User: The target is cytidylate kinase from Candidatus Altarchaeota. Its largely helical site mixes greasy side chains with many charged ones, so how does a binder cover the former without stranding the latter away from water? The starting point is a 76-residue minibinder.

Target: MIVTVGGLVGAGKSTLGKGLAKKYGLDYISAGQVMRDLAKQKNMSLQQYSSIAEENPEIDRLIDEEQKKAAHDNCVVDGRLAAYFIEDADLRVWLTAPADVRATRIASRENITVTESGKRIRNREKSERIRYKQIYDIKLDDLSIYDLVINTGVFHEKATRDIVSKALDYILD

Starting binder: EKKFLDMSVEEVTLKNGNEVFFLFIELEKDGKYHLIGAAYMDGDPIAFIHVKSDDKEEVKKEAKEKVEEIVKELNQ

Predicted complex (target, then binder):
């Protein structure tokens, strides 16, 4: 079983992904884990570094490609583009929440004001939308590939996990 | 033409217990040293670092200063 968890900045991807991994005994694959594995290699192939630009670093692309390689049976892949790269995923989940809810969560996480948090979120999402369209021809606003889209401004952590778990129970049956 | 030099990760635990991961890629191009990095928290990119210099040790020094600045801001 392979589950992908994508979503907006501050929508709760890591909380859901870790919760599902624990509940179902799945391996949790995240950007941090991939970064540690890459650093242990102390080497990059020509293909890996040929796309890294000094003026516009494409580290996100490297991490996305390494998450695709790391994906295997019985995992949860926590990644904004995971649904696009992992062709054999059994369930594709997208998390959203109202901008003010996401700004409040990020303000607490990064120890900044809600106003500054909102600005950072808008800038990150604008930058990501441009990069993903240009690099991958992916329109992040097009949610048609996802099996579930959940508003975590309405559903708290347990409720979100329970909804996704129910969907997984039907797939396992 | 680019020449790969090194890759490393630095994990920083903030005062509130949250973790930040810095991935760094060091390379050489056209007689200049480059350090390209990204900082991630909860799977989200929160900062990017790009430093270049004719001096390999200056690149590392400047990158370390940028990391310290980011961590200080996150710990406020």
């Amino acid at each position: 079983m392979i589950v992908t968890v994508g979503g907006l900045v501050g929508a709760g991807k890591s909380t859901l992904g870790k919760g599902l991994a624990k509940k179902y005994g799945l391996d949790y694959i995240s950007a941090g884990q991939v970064m540690r594995d890459l650093a242990k290699q102390k080497n990059m192939s020509l293909q890996q570094y040929s796309s890294i630009a000094e003026e516009n670093p494409e580290i996100d692309r490297l991490i996305d490609e390494e998450q695709k390689k790391a994906a295997h049976d019985n995992c949860v892949v926590d990644g904004r583009l995971a649904a696009y790269f992992i062709e054999d995923a059994d369930l594709r989940v997208w998390l959203t929440a109202p901008a003010d809810v996401r700004a409040t969560r990020i303000a607490s996480r990064e120890n900044i004001t809600v106003t500054e948090s909102g600005k950072r979120i808008r800038n990150r999402e604008k930058s990501e939308r441009i990069r993903y369209k240009q690099i991958y021809d992916i329109k992040l606003d097009d949610l048609s590939i996802y099996d579930l889209v959940i508003n975590t401004g309405v559903f708290h952590e347990k409720a979100t996990r329970d909804i996704v778990s129910k969907a997984l129970d039907y797939i396992l049956d | 033409e680019k020449k790969f030099l090194d890759m490393s990760v630095e994990e920083v635990t903030l005062k509130n217990g949250n973790e930040v991961f810095f991935l760094f890629i060091e390379l050489e191009k056209d007689g200049k040293y480059h350090l390209i990095g990204a900082a991630y928290m909860d799977g989200d990119p929160i900062a990017f670092i790009h430093v270049k210099s004719d001096d390999k040790e200056e690149v590392k020094k400047e990158a370390k200063e940028k990391v310290e600045e980011i961590v200080k801001e996150l710990n406020q």

Expert: In general, it must match shape and charge together, giving each buried polar group a partner. Every structure and binding effect discussed here is computed rather than measured.

User: The first trial is I25A/D44R, on binder strands 2 and 4. The starting binder, our parent sequence until something beats it, has no reliable pose to read contacts from. Is my colleague right to expect weaker binding?

Expert: Yes, predicted binding is weaker. The variant trims a hydrophobic side chain and reverses a charge, but it has no reliable pose either, so contacts cannot explain the loss.

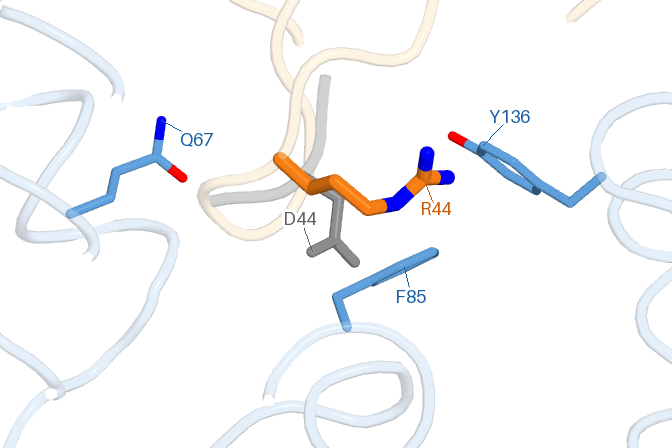
D44R near target Q67, F85 and Y136, with the old binder laid onto the new pose, the old side chain gray, the new one orange and target residues blue. Throughout, dashed lines are the polar contacts of just the one model drawn; the text goes by what most predictions agree on, which may be fewer bonds.

User: Is I36V/Y40L, which shrinks two residues of unknown contacts on strand 3, predicted to improve on the parent sequence?

Expert: No, it is a predicted step backward. Less hydrophobic surface could matter, but the placement remains uncertain.

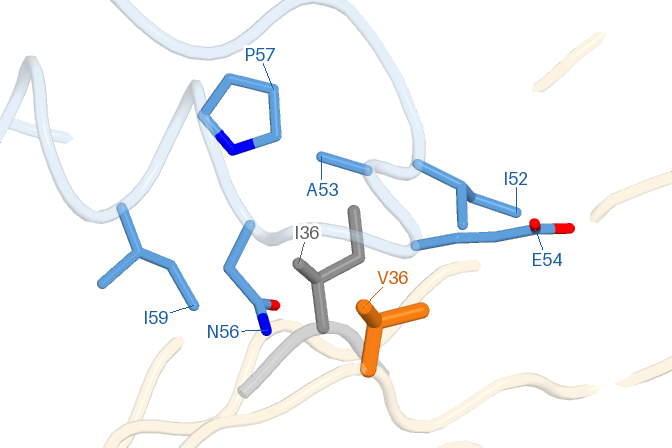
I36V beside target I52, N56 and I59.

User: Does F4I/I46L, on strands 1 and 4, leave predicted affinity intact?

Expert: No, predicted affinity drops. Both positions stay hydrophobic while changing shape, and no trustworthy pose shows which matters.

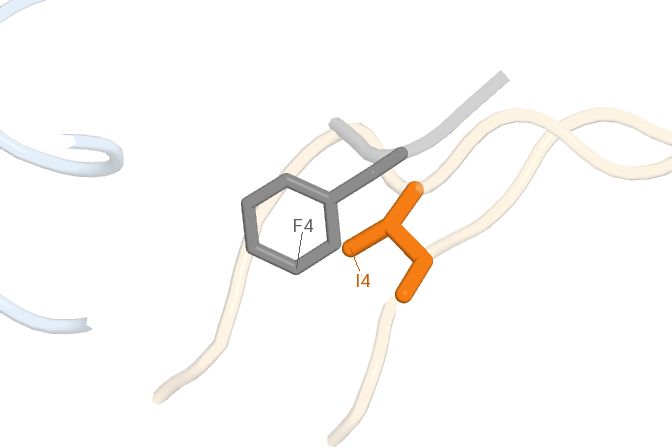
F4I, with the old binder laid onto the new pose and no target residue close enough to draw.

User: My colleague thinks F4G/S8P, both on strand 1, weakens binding. Do the predictions agree?

Expert: Yes, they do. Contacts are still unresolved, but glycine and proline both tend to destabilize strands, so the sheet may suffer.

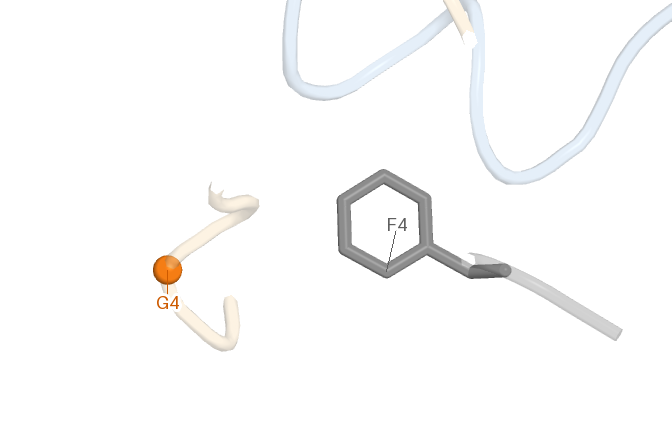
F4G, with the old binder overlaid on the new pose and no target residue within drawing range.

User: M7F/A47Y puts rings on strands 1 and 4, where the old contacts are unknown. Is it a predicted improvement?

Expert: Yes, it is, and it becomes the parent sequence. A credible pose appears: binder F7 rests against target L38, M44 and Y49, and binder Y47 hydrogen-bonds to target R120. A rigid ring on a greasy patch and a polar link elsewhere plausibly help fix the sheet in place, though neither replacement is tested alone.

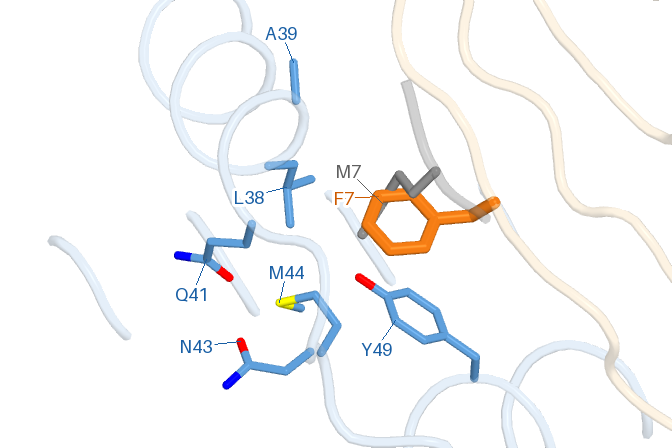
M7F among target L38, M44 and Y49.

User: Next is F21Y/Y47H. Binder F21, on strand 2, lies against target G32, M35 and R36, and Y47 has that bond to target R120. Is predicted affinity preserved?

Expert: Yes, predicted affinity is about the same, and the parent sequence stays. Y21 keeps those neighbors and adds a hydrogen bond to target R36, while H47 makes no lasting contact. Binder L23 gains target M35, binder F48 gains target N56, and binder F7 loses target M44. Gains may offset losses, or the bond to R120 may contribute little.

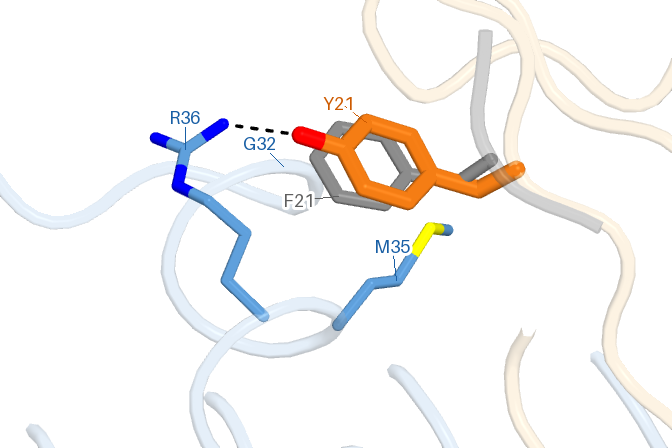
F21Y with target G32, M35 and R36.

User: In L74R/Q76H, the old helix residue L74 touches target E110, and terminal Q76 makes a backbone hydrogen bond to target N111. Is binding predicted to be poorer, as my colleague suspects?

Expert: Yes, much poorer in the prediction, and the pose becomes uncertain. Arginine beside a glutamate sounds attractive, but target R109, R120 and R124 are in this region too and might repel it. Losing leucine could also loosen the helix's packing.

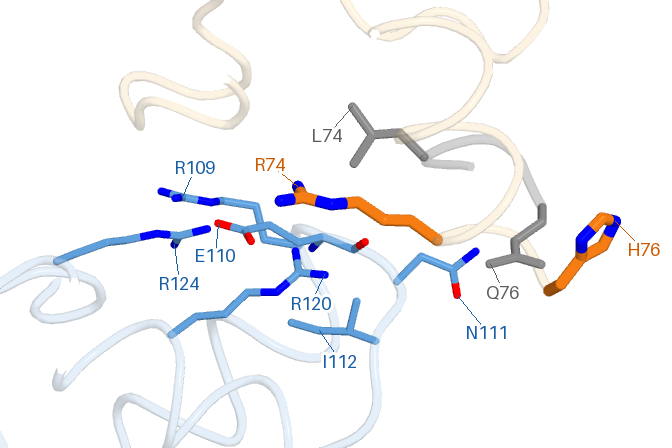
L74R/Q76H laid onto the parent's pose, near target E110, N111 and R120.

User: What about M41Y/D44Y? Binder M41, on strand 3, touches target R109 and hydrogen-bonds to it through the backbone. Binder D44, on strand 4, touches target V9 and forms salt bridges with target R80 and R109, though target E128 is close. Is this predicted to be better?

Expert: No, it is a large predicted step backward, with no dependable pose. Removing a carboxylate paired with two arginines probably costs more than relief from E128 returns, and either new ring could crowd the site.

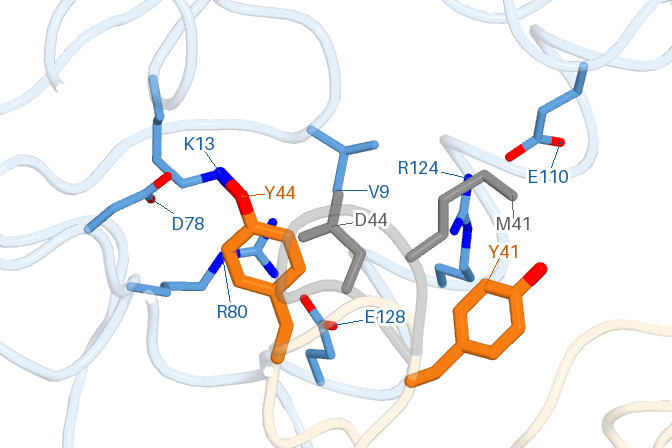
M41Y/D44Y near target V9, R80 and E128.

User: Binder E19, on strand 2, forms a salt bridge with target R36, and binder G37, on strand 3, grazes target I59. Does E19Y/G37L leave modelled affinity intact?

Expert: No, modelled affinity falls, and the binder's position is no longer clear. Tyrosine cannot replace the charge pairing, and leucine may not fit where glycine does.

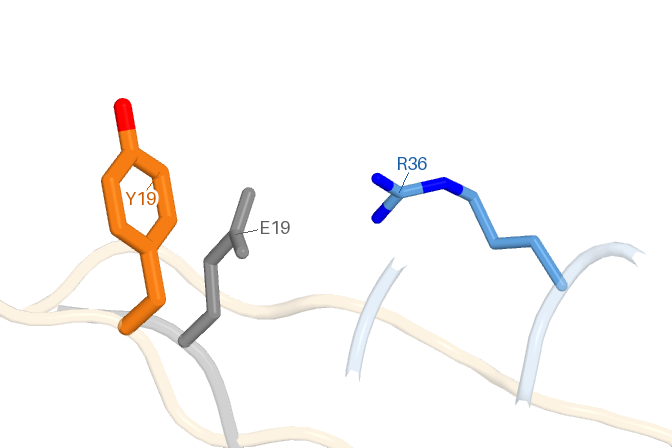
E19Y beside target R36.

User: F7Y/D42H changes the ring against target L38, M44 and Y49, plus a loop aspartate that brushes target K13, S14 and R109. Is my colleague right to predict weaker binding?

Expert: Yes, computed binding is weaker, and no new contacts can be trusted. A hydroxyl may be unwelcome on that greasy patch, or the loop may miss its negative charge near lysine and arginine.

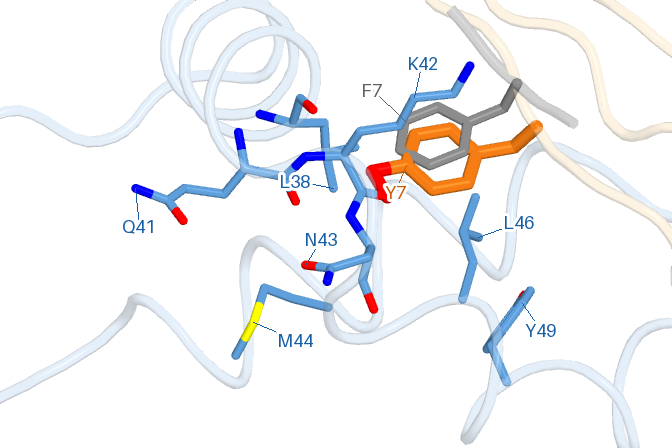
F7Y near target L38, M44 and Y49.

User: Binder V9, on strand 1, contacts target M35 and A39, and binder I46 contacts target E110 and R124. Is V9I/I46L a predicted improvement?

Expert: No, it is a major predicted setback, leaving no convincing pose. The contacts do not explain so large an effect from such mild replacements, though a tight fit at either position is possible.

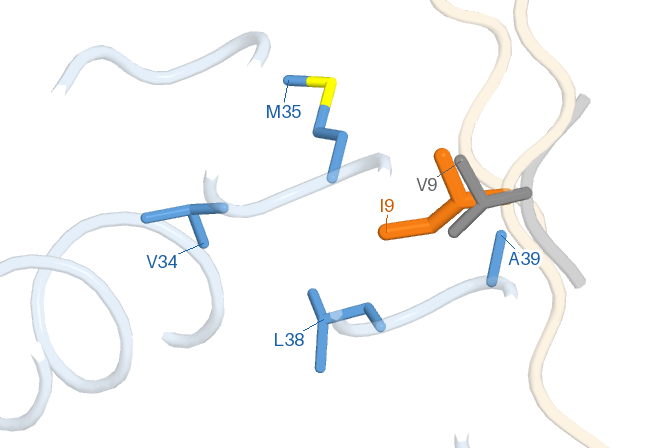
V9I laid onto the parent's pose, near target M35, L38 and A39.

User: Does predicted affinity survive F4D/D42P? Binder F4 sits against target L46, Y49 and S50, while D42 only skims target K13, S14 and R109.

Expert: No, predicted affinity drops sharply, and the placement is unresolved. Aspartate puts a charge where a ring covers hydrophobic surface, which is probably costly, and proline may distort the loop.

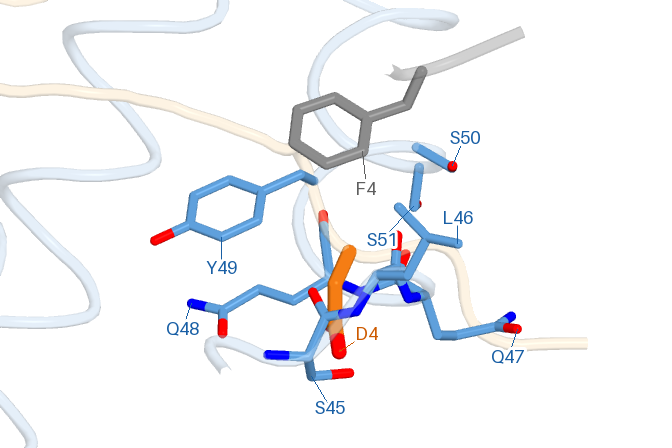
F4D laid onto the parent's pose, near target L46, Y49 and S50.

User: N18M/M41W changes two neighbors of target R109: binder N18, on strand 2, just reaches it, and M41 has its packing and backbone bond there. My colleague expects poorer binding. Is that so?

Expert: Yes, predicted binding is far poorer, without a settled pose. Both trials with an aromatic at binder position 41 fare badly, hinting at limited room, although each includes a second replacement.

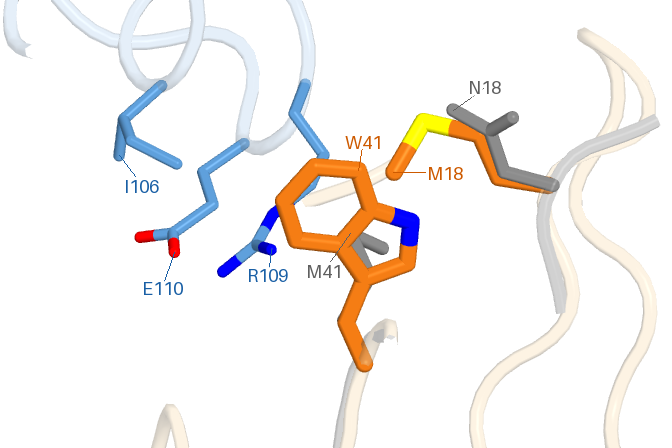
N18M/M41W laid onto the parent's pose, near target I106, R109 and E110.

User: In K2E/M41L/H50Y, the old loop residue K2 touches target E54 and hydrogen-bonds to the backbone of target A53. M41 meets target R109, and binder H50, on strand 4, has no persistent contact. Is an improvement predicted?

Expert: Yes, a large predicted improvement, and this becomes the parent sequence. Binder E2 touches target I52, L41 stays against target R109 without the backbone bond, and Y50 lies on target I52 and E54. Binder F4, F7 and L23 gain target M44, L62 and M35 respectively, while binder F4, V9 and L74 lose target Y49, M35 and E110 respectively.

Covering I52 with a ring plausibly helps, and leucine may fit beside the arginine's hydrocarbon stem better than an aromatic does. Because the replacements arrive together, none can claim the gain alone.

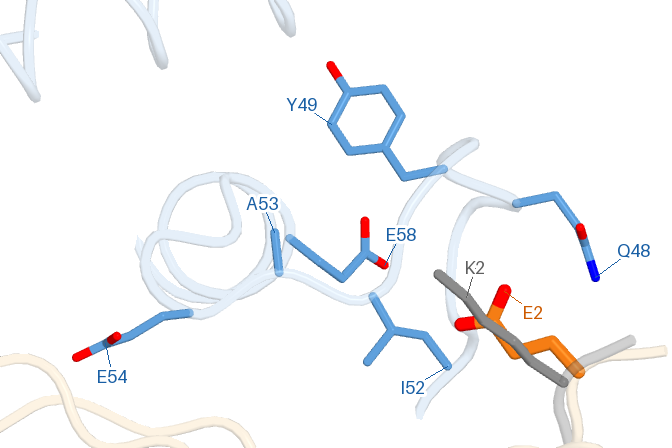
K2E near target I52, A53 and E54.

User: Binder F7 now contacts target L38, M44 and L62, and binder V9 contacts target A39. Does F7Y/V9A leave computed affinity intact?

Expert: No, computed affinity falls steeply. Y7 keeps target L38 and M44 and hydrogen-bonds to the backbone of target L38 and Q41, but loses L62. A9 still reaches target A39. Binder F4 and L23 lose target M44 and M35 respectively, while binder D42 escapes the like charge of target D78. The new bonds apparently fail to repay the lost packing. Both F7Y trials suggest the hydroxyl is a liability, though neither isolates it.

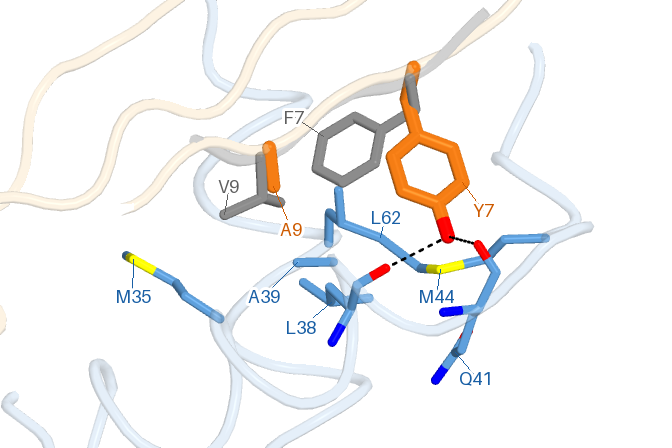
F7Y/V9A with target L38, A39, Q41, M44 and L62.

User: V9I/A38S changes that valine against target A39 and a strand 3 alanine in faint contact with target I59. Is my colleague's expectation of weaker binding borne out?

Expert: Yes, predicted binding is much weaker. I9 touches target L38 as well as A39, and binder S38 still only grazes I59. However, binder F4 loses target M44, and binder I25 loses target L46 and E58. The extra bulk may prop the sheet away from the target, consistent with the earlier V9I trial, or serine may suit its greasy surroundings poorly.

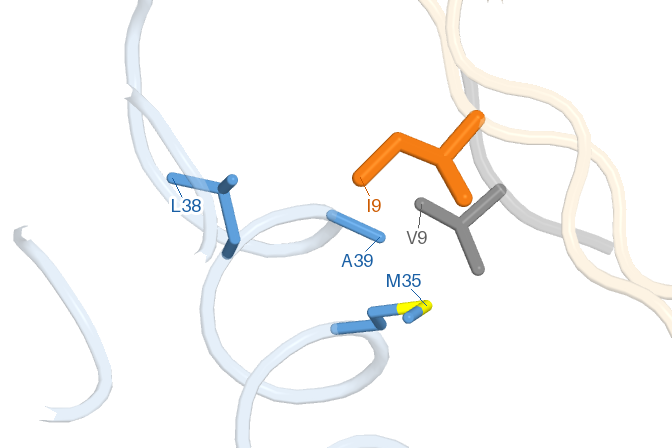
V9I beside target M35, L38 and A39.

User: Which design comes out best overall?

Expert: The one carrying K2E/M7F/M41L/A47Y/H50Y, which has a confidently modelled interface and is predicted to bind far better than the start.

Final binder: EEKFLDFSVEEVTLKNGNEVFFLFIELEKDGKYHLIGAAYLDGDPIYFIYVKSDDKEEVKKEAKEKVEEIVKELNQ

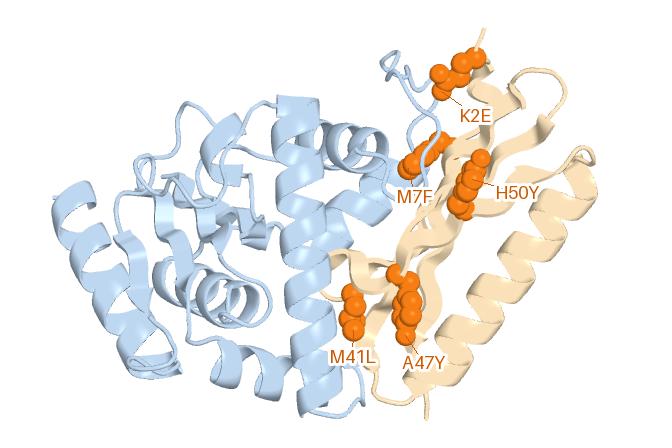
The final complex, with the target pale blue, the binder pale orange and side chains that differ from the start as orange spheres.

User: So what does this target want from a binder?

Expert: The predictions favor a hydrophobic sheet face laid across the target's helices. Binder F4 and F7 cover target L38, M44, L46 and L62, while binder F21, L23, I25 and Y40 extend that surface over target M35, I59 and I63. Binder L27, I36 and Y50 gather around target I52.

Around this face, they favor acidic side chains meeting arginines: binder E11 and E19 with target R36, binder D44 with target R80 and R109, and binder E73 with target R120. Binder L41 and I46 supply aliphatic packing against target R109 and R124.

They disfavor variants that strip those acids from binder positions 19 or 44, remove the ring at 4, add a hydroxyl at 7, resize the valine at 9, put an aromatic at 41, or place leucine at 46 or arginine at 74. Each warning rests on paired replacements, so blame is tentative. Overall, the predictions favor snug hydrophobic packing and intact salt bridges over extra hydrogen bonds or added bulk that disturbs neighboring contacts.